# Fitting a minibinder to a phosphotransferase

A protein surface that mixes greasy side chains with charged ones asks two things of a binder: to cover the nonpolar patches, and to offer a partner to any charge it takes out of water. Such a surface was the site here, on the phosphoenolpyruvate–glycerone phosphotransferase of Erysipelothrix sp. HDW6C. The binder was a 72-residue design that met it with two helices and the loop between them.

Target sequence: MISTKNPQLVRQMIATIDTNSAYLSEIDGYIGDGDHGNNMKKGFLMAQENLNEAMGIREAIQTLALILIDDIGGSMGPIYGTLFRKLSMGFKQDTANEQDILDGLVKSYDAICDLAGAKPGDKTLIDTLSAAILSLQAGIDDGLTFSASMEALKAGANRGWEATKNMQARLGRASRLGERSVGFYDAGATSCKLLIETLADYCVINDLSEKK

Starting binder: EKMTDEEIKELYEAIFDKGFDALLKEFLEKNGLKGMFEASGEHFKEFKKLFREFMEAAAELYEALLRRYARR

Structure prediction before any mutation:
């Protein structure tokens, strides 16, 4: 399990998006408008200015969610705002275990599917998120340790993201391409993978049961 | 009628989440499901205006809950 009493997970998520913004815009440029990385970077860097060290993970994620809605252009602001708002529900206690993280991710998934009408196979961030959730759930059901469950989460996110390359886009700007969208990764699925990898890696490094 | 700070925060967050979900749902329904992925700059500007008004009301709600129900 991890402590939730500082904002460092969210600072690392901000660093991930900042570091990868050019890559995300490159991915977006193949089947979208090429702005995803720039939009995400703008919102995430603005959120960094509004964090303080007295915040726990829950407050820091809630701050990020509100700013992403306010400062990100296009539809990904409401989508990621919803994701992070619901994810914050997994961090209500002073510590978070694998079930708490799963619960937050499931709430995020359900809310996005309800609001956007998205489902697995549509070539969106939902493909990354659903595969990650299934892998984490399977790890928990198999009795994996917290850190091993987080590695399963990360592996699931990677599989879901990889699968988007072979999907035809059913939603968003890319859907106008039809079959021409096949062969390219989805930018939202890519940013979702990077953020889930950051969450998983943070959890492994900061696992209280593994502290020396 | 008095509540702990944690109880007040939980009540506030429950109300906030319902209001936030309603705001998003109305925006999506007005612009269609594809609107989330393709919303125009004009629709997004209107959403941001409504969102800022919602945030102002939410801040006032939190302060009102503290005044009404805090145990101090």
């Amino acid at each position: 399990m991890i402590s939730t009493k500082n904002p460092q997970l969210v600072r690392q998520m901000i660093a991930t998006i900042d570091t990868n913004s050019a890559y995300l815009s490159e991915i977006d440029g193949y089947i979208g408008d090429g702005d995803h990385g720039n939009n995400m970077k703008k919102g995430f860097l603005m959120a960094q200015e509004n964090l303080n060290e007295a915040m726990g993970i829950r407050e820091a994620i809630q701050t990020l969610a509100l700013i992403l809605i306010d400062d990100i252009g296009g539809s990904m602001g409401p989508i990621y705002g919803t994701l992070f708002r619901k994810l914050s529900m997994g961090f209500k206690q002073d510590t978070a275990n694998e079930q708490d993280i799963l619960d937050g991710l499931v709430k995020s998934y359900d809310a996005i599917c309800d609001l956007a009408g998205a489902k697995p196979g549509d070539k969106t961030l939902i493909d990354t998120l659903s595969a990650a959730i299934l892998s984490l759930q399977a790890g928990i059901d198999d009795g994996l340790t917290f850190s091993a469950s987080m590695e399963a989460l990360k592996a699931g996110a990677n599989r879901g993201w990889e699968a988007t390359k072979n999907m035809q886009a059913r939603l968003g700007r890319a859907s106008r391409l039809g079959e021409r969208s096949v062969g390219f990764y989805d930018a939202g699925a890519t940013s979702c993978k990077l953020l889930i990898e950051t969450l998983a890696d943070y959890c492994v490094i900061n696992d209280l049961s593994e502290k020396k | 009628e008095k509540m702990t700070d944690e109880e007040i925060k939980e009540l506030y967050e429950a109300i906030f989440d319902k209001g936030f979900d309603a705001l998003l749902k109305e925006f999506l329904e007005k612009n269609g499901l594809k609107g989330m992925f393709e919303a125009s700059g004009e629709h997004f500007k209107e959403f941001k205006k409504l969102f800022r008004e919602f945030m102002e009301a939410a801040a006032e709600l939190y302060e009102a809950l503290l005044r009404r129900y805090a145990r101090r």

All structures and effects on binding below were computed, and none was measured. Each step mutated the best design so far, called the parent sequence.

## Step 1: E6L/F16N

E6L/F16N was predicted to underperform the parent sequence. In the binder's first helix, Glu6 had only grazed the target's Arg58, while Phe16 lay against its Leu66 and Arg85. The variant could not be placed reliably. Losing the aromatic ring may have hurt, but the two mutations came together.

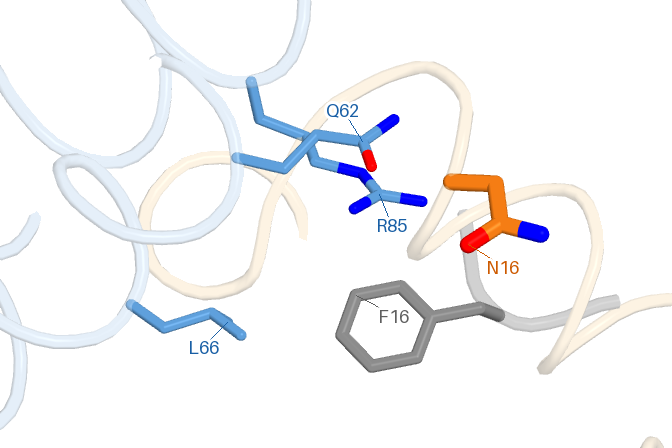
F16N laid onto the parent's pose near Gln62, Leu66 and Arg85, with the old side chain gray, the new one orange and target residues blue. Throughout, dashed lines are the polar contacts of just the one model drawn; a bond that most other predictions lack is treated as absent in the text.

## Step 2: G35A

Swapped into the parent, G35A impaired predicted binding. Gly35, in the binder's loop, had hardly met the target's Ser75, yet adding a methyl group left the pose uncertain. The contacts do not explain this; perhaps the loop needed a backbone shape that glycine adopts more easily.

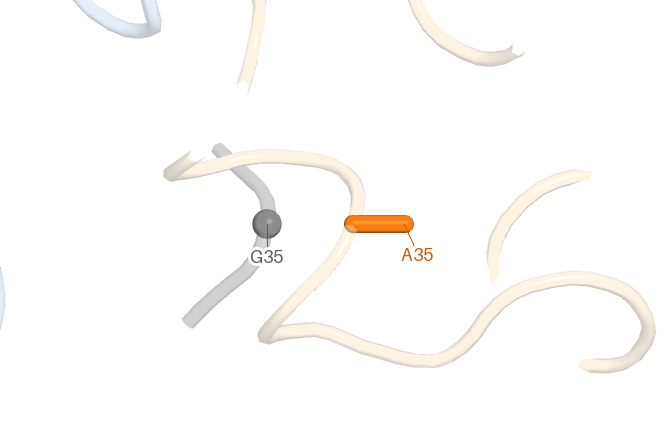
G35A, with no target residue close enough to draw.

## Step 3: R52Q

R52Q was expected to weaken the complex. Arg52, in the binder's second helix, had formed a salt bridge with the target's Asp70. Neutral glutamine gave no dependable pose, and may simply have been a poorer partner for that carboxylate.

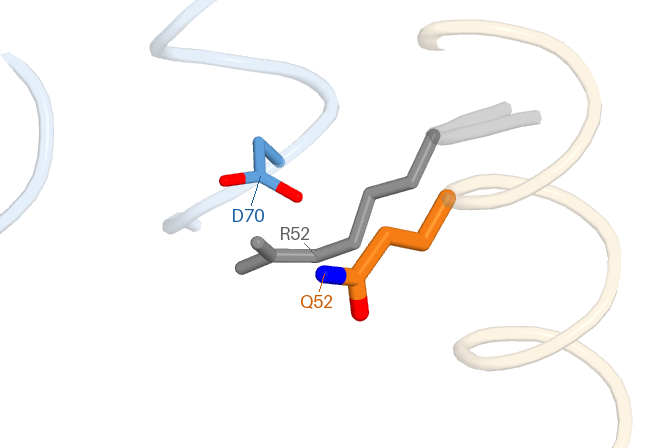
R52Q laid onto the parent's pose beside Asp70.

## Step 4: L33M

L33M fell behind the parent in the predictions. The binder's loop residue Leu33 had rested against the target's Ala116, and with methionine no clear binding mode emerged. Both side chains are hydrophobic, so leucine's branched, less flexible shape may have mattered.

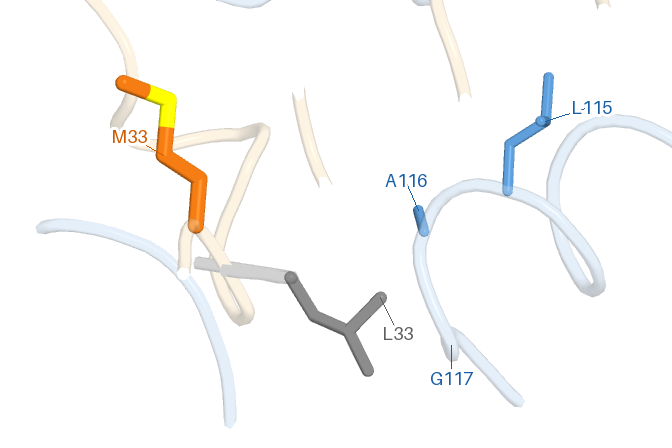
L33M laid onto the parent's pose near Leu115, Ala116 and Gly117.

## Step 5: D17K

Introducing D17K reduced predicted binding. Asp17, in the binder's first helix, had paired with the target's Arg85, and the variant found no settled position. Lysine probably replaced an attraction with repulsion from Arg85 and neighboring Lys86.

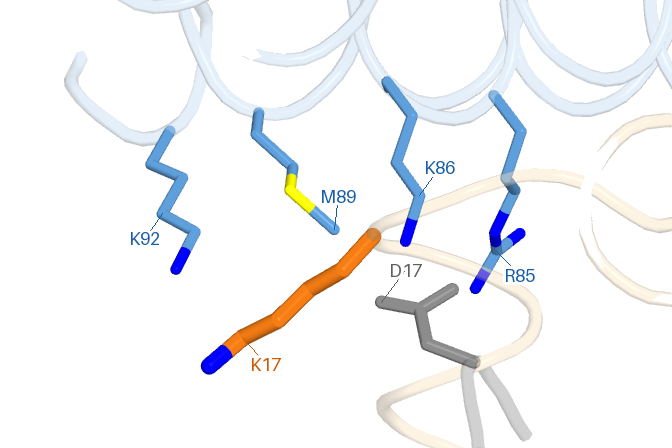
D17K laid onto the parent's pose near Arg85, Lys86, Met89 and Lys92.

## Step 6: D21T/F51M

D21T/F51M was expected to loosen the complex. The binder's first-helix Asp21 had made a salt bridge to the target's Lys86, and its second-helix Phe51 had covered Ile69 and Asp70. With both a charge and a ring gone, the pose became unreliable, and either loss could have been responsible.

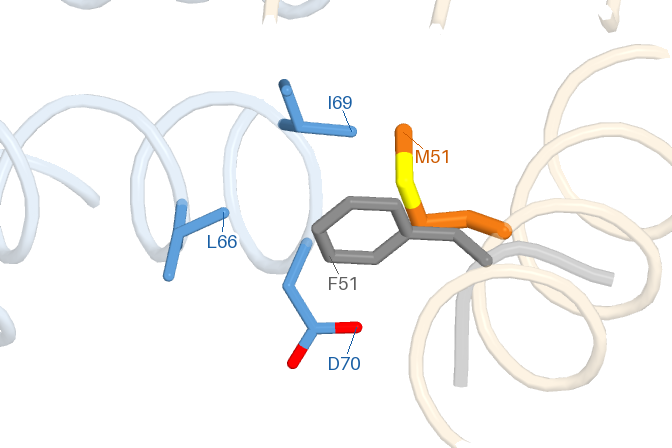
F51M laid onto the parent's pose near Leu66, Ile69 and Asp70.

## Step 7: F37Y

F37Y was predicted to outperform the parent by a wide margin, and was carried forward. In the binder's loop, Phe37 had touched the target's Ile79, Leu171 and Gly172 and made a backbone hydrogen bond to Ser75. Tyr37 gave up that bond, kept the packing and also reached Met76, Ala116 and Thr124.

Next door, the binder's Met36 lost its contact with Ile79 and a hydrogen bond to Ser75, but gained packing and a backbone hydrogen bond with Leu115. Farther off, Asp17 picked up a salt bridge to the target's Lys86. Tyrosine's hydroxyl made no identified hydrogen bond, so the gain plausibly came from a slightly longer aromatic side chain filling the pocket and reseating the loop.

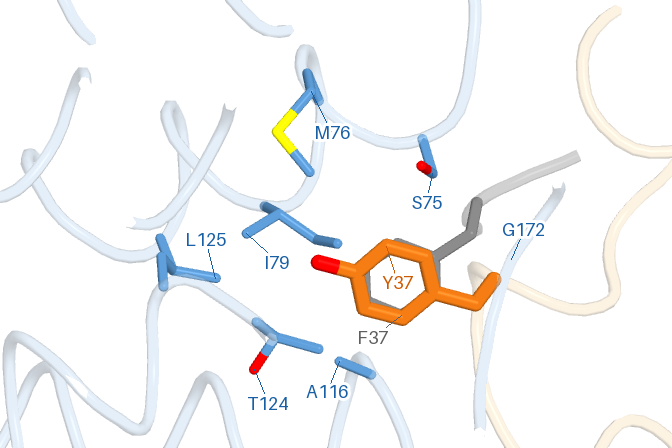
F37Y among Ser75, Met76, Ile79, Ala116, Thr124, Leu125 and Gly172.

## Step 8: E13I/R52H

Added to the new parent, E13I/R52H boosted predicted binding, and both mutations were kept. In the first helix, Ile13 leaned against the target's Arg58 where Glu13 had formed a salt bridge, and the binder's Glu10 took over that pairing. In the second helix, His52 replaced arginine's salt bridge to the target's Asp70 with a hydrogen bond and close packing, while the binder's Lys48 also settled against Asp70.

Both target charges thus kept polar partners and gained packing, which may explain the improvement. Neither mutation was tested alone.

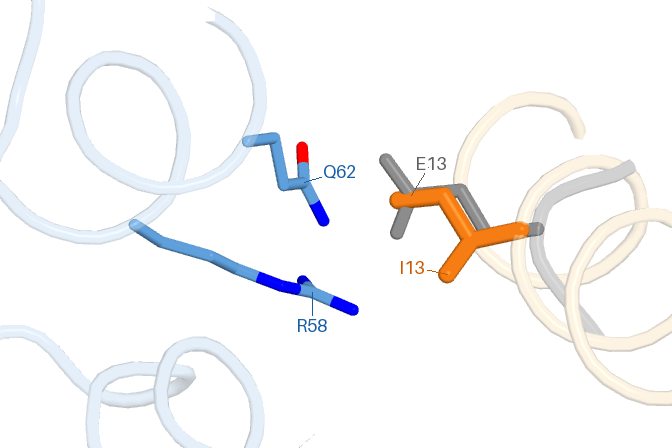
E13I beside Arg58 and Gln62.

## Step 9: E6K/F16H

E6K/F16H was expected to weaken the complex. Neither glutamate nor lysine at binder position 6 made lasting contact with the target. Phe16 had sat against the target's Leu66, which His16 only brushed, suggesting that a smaller, more polar ring covered the leucine less well.

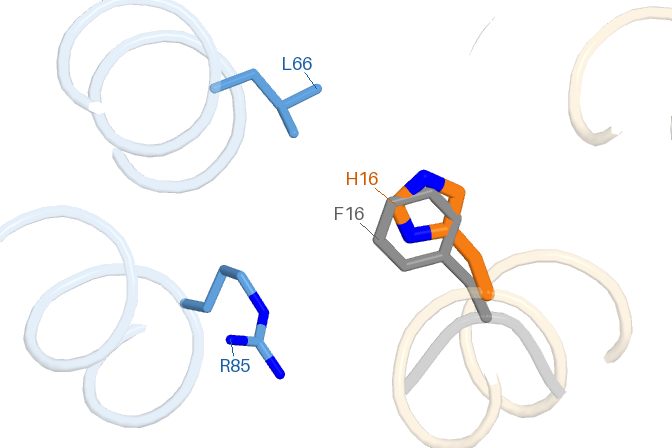
F16H near Leu66 and Arg85.

## Step 10: F44M/R67E

F44M/R67E roughly matched the parent in the predictions and was not kept. In the binder's second helix, Phe44 had contacted the target's Gly74 and Ser75; Met44 contacted Gly74 and Pro78, while the binder's Met36 moved against Ser75. Position 67, later in that helix, stayed off the interface with either charge. A flexible hydrophobic side chain apparently could stand in for this ring.

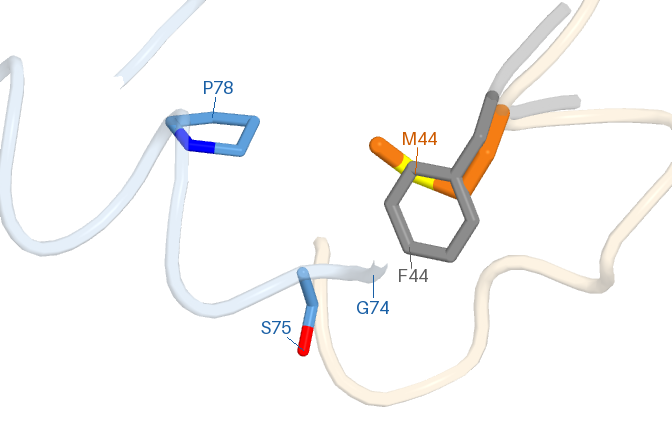
F44M near Gly74, Ser75 and Pro78.

## Step 11: E6K

Swapped in alone, E6K did not appreciably alter predicted binding, and the parent stayed. This first-helix position again made no persistent target contact with either residue. That pointed to F16H as the likely cause of the decline in step 9.

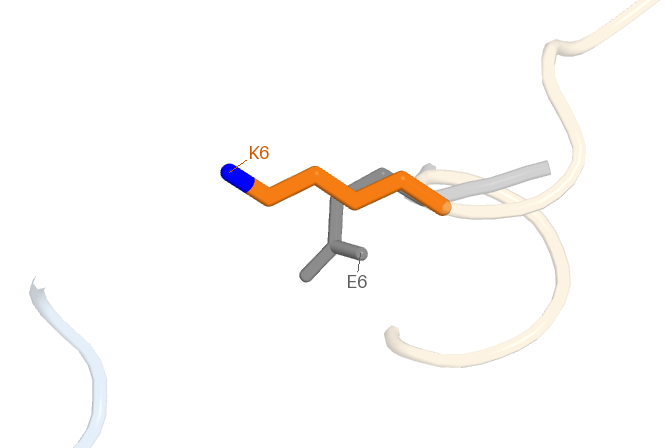
E6K, with no target residue near enough to draw.

## Step 12: D17Q/Y37H

D17Q/Y37H was expected to weaken the complex severely. The binder's Asp17 had bridged the target's Arg85 and Lys86 and touched Met89, while Tyr37 had filled the pocket beside Ile79. The variant had no trustworthy pose. Removing the charge and shrinking the ring could each have contributed.

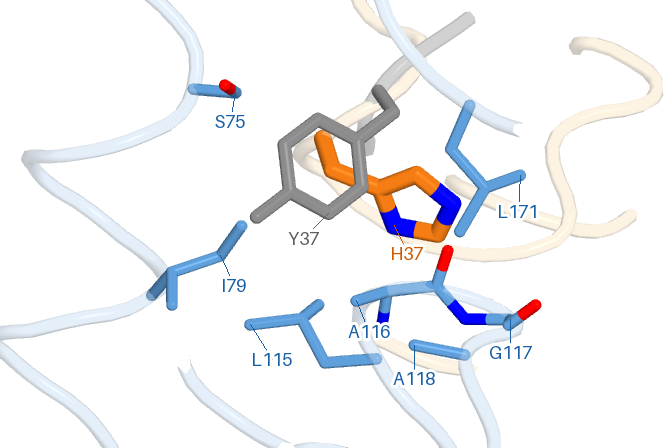
Y37H laid onto the parent's pose near Ser75, Ile79, Ala116 and Leu171.

## Step 13: F51Q

F51Q was predicted to fall far short of the parent. Phe51 had spanned the target's Leu66, Ile69 and Asp70, whereas Gln51 reached only Ile69. The binder's Phe47 also lost Ile69 and Pro78, and its Leu28 lost Leu115. New contacts elsewhere, including a salt bridge from the binder's Lys25 to Asp114, did not compensate. The ring seems to have both covered a nonpolar patch and supported the packing around it.

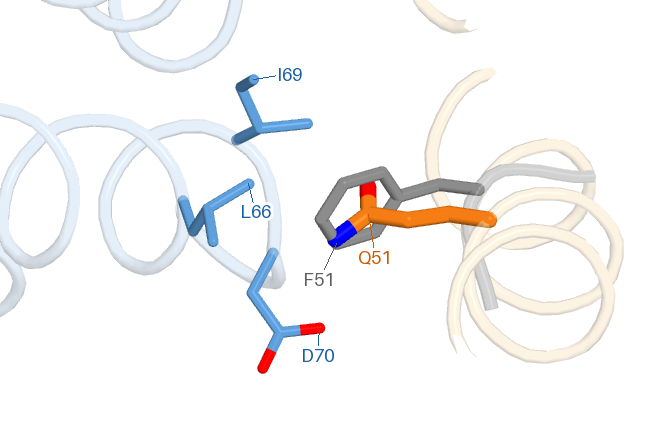
F51Q near Leu66, Ile69 and Asp70.

## Step 14: F44N

Placed in the parent, F44N sharply impaired predicted binding. Phe44 had lain over the target's Gly74 and Ser75, and with asparagine the binder could not be positioned with confidence. Since methionine was tolerated in step 10, the position probably needed hydrophobic bulk more than aromaticity.

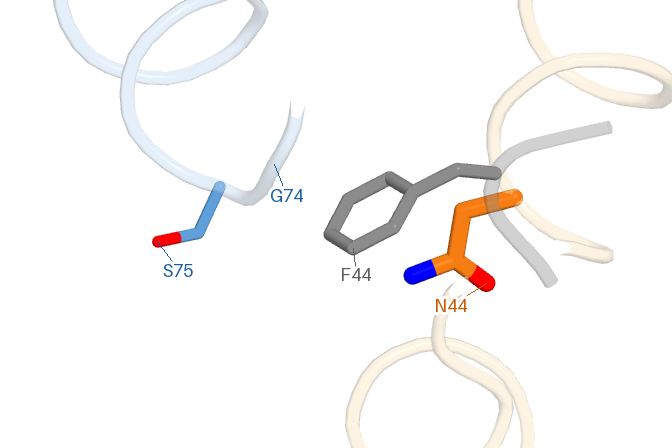
F44N laid onto the parent's pose beside Gly74 and Ser75.

## Step 15: Y37T

Y37T was expected to leave the complex much weaker. Thr37 retained only the target's Ala116, losing Met76, Ile79, Thr124, Leu171 and Gly172. A new salt bridge from the binder's Lys9 to Glu59 did not make up the difference. Threonine also carries a hydroxyl, so tyrosine's advantage likely depended on its size and reach.

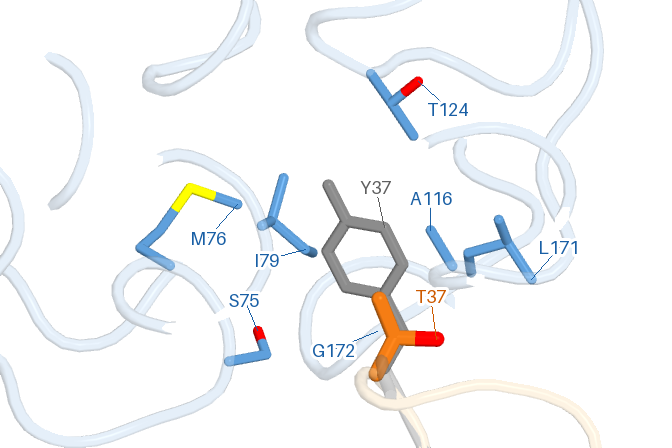
Y37T among Met76, Ile79, Ala116, Thr124, Leu171 and Gly172.

## Step 16: D17R

D17R greatly underperformed the parent in the predictions. It removed the carboxylate that had paired with the target's Arg85 and Lys86, and no convincing pose remained. As with lysine in step 5, a positive charge facing this basic patch was the likely problem.

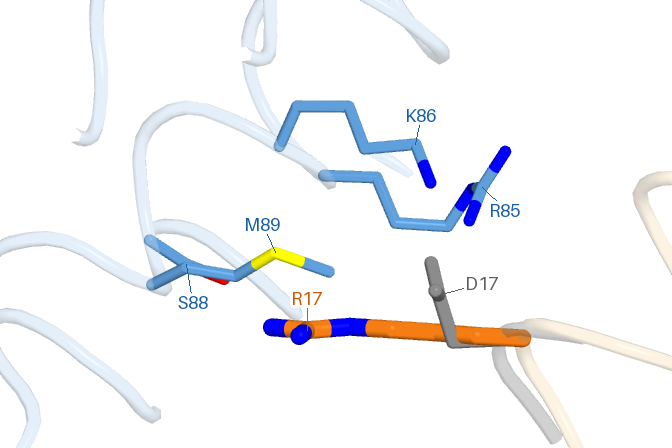
D17R laid onto the parent's pose near Arg85, Lys86, Ser88 and Met89.

## Step 17: D17E/D21N

Substituting D17E/D21N lowered predicted binding. Glu17 preserved aspartate's salt bridges to the target's Arg85 and Lys86 and its contact with Met89. Asp21 had bridged the same basic residues, but Asn21 offered them only hydrogen bonds. The lost charge was a plausible cause, though a cost from the longer glutamate could not be excluded.

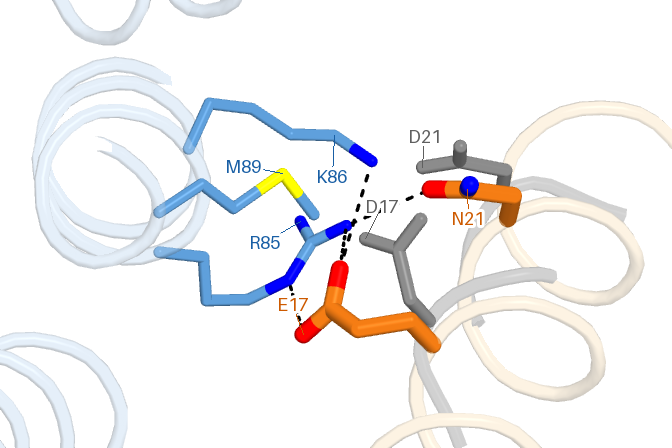
D17E/D21N facing Arg85, Lys86 and Met89.

## Step 18: L24Q/L28M

L24Q/L28M was expected to leave the complex about as strong as before, and was not adopted. Like the leucines they replaced in the first helix, Gln24 and Met28 both rested against the target's Leu115, although the binder's Phe47 lost touch with Ile69. This patch appeared forgiving, perhaps because both replacements still offered methylene groups to the leucine.

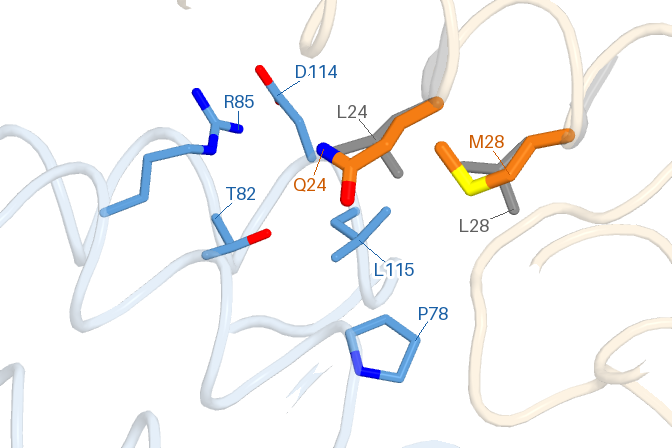
L24Q/L28M near Pro78, Thr82, Arg85, Asp114 and Leu115.

## The design with E13I/F37Y/R52H

The best design overall came from step 8 and carried F37Y along with E13I/R52H. It was predicted to bind far better than the starting design, with a confidently modelled interface.

Final binder: EKMTDEEIKELYIAIFDKGFDALLKEFLEKNGLKGMYEASGEHFKEFKKLFHEFMEAAAELYEALLRRYARR

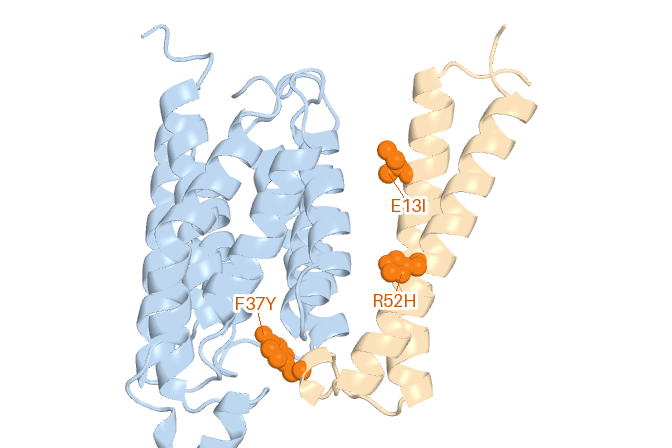
The final complex, with the target pale blue, the binder pale orange and the side chains changed by E13I/F37Y/R52H as orange spheres.

## What this target wants from a binder

The predictions favored a large aromatic residue at binder position 37, with tyrosine the best of those tried in the pocket formed by the target's Met76, Ile79, Ala116, Thr124, Leu171 and Gly172. They also favored keeping Leu33 and Gly35 in that loop, though both were tested only in the starting design.

Along the helices, they favored phenylalanine at binder positions 16 and 51 to cover the target's Leu66 and Ile69, and a bulky hydrophobic residue at 44 over Gly74. Aspartates at 17 and 21 suited the target's Arg85 and Lys86. Ile13 and His52 were favored as a pair, meeting the target's Arg58 and Asp70 with support from the binder's Glu10 and Lys48. Binder positions 6, 24, 28 and 67 tolerated some change.

The changes to avoid, by these predictions, were a positive charge at 17, a small side chain at 37, and polar replacements at 16, 44 or 51.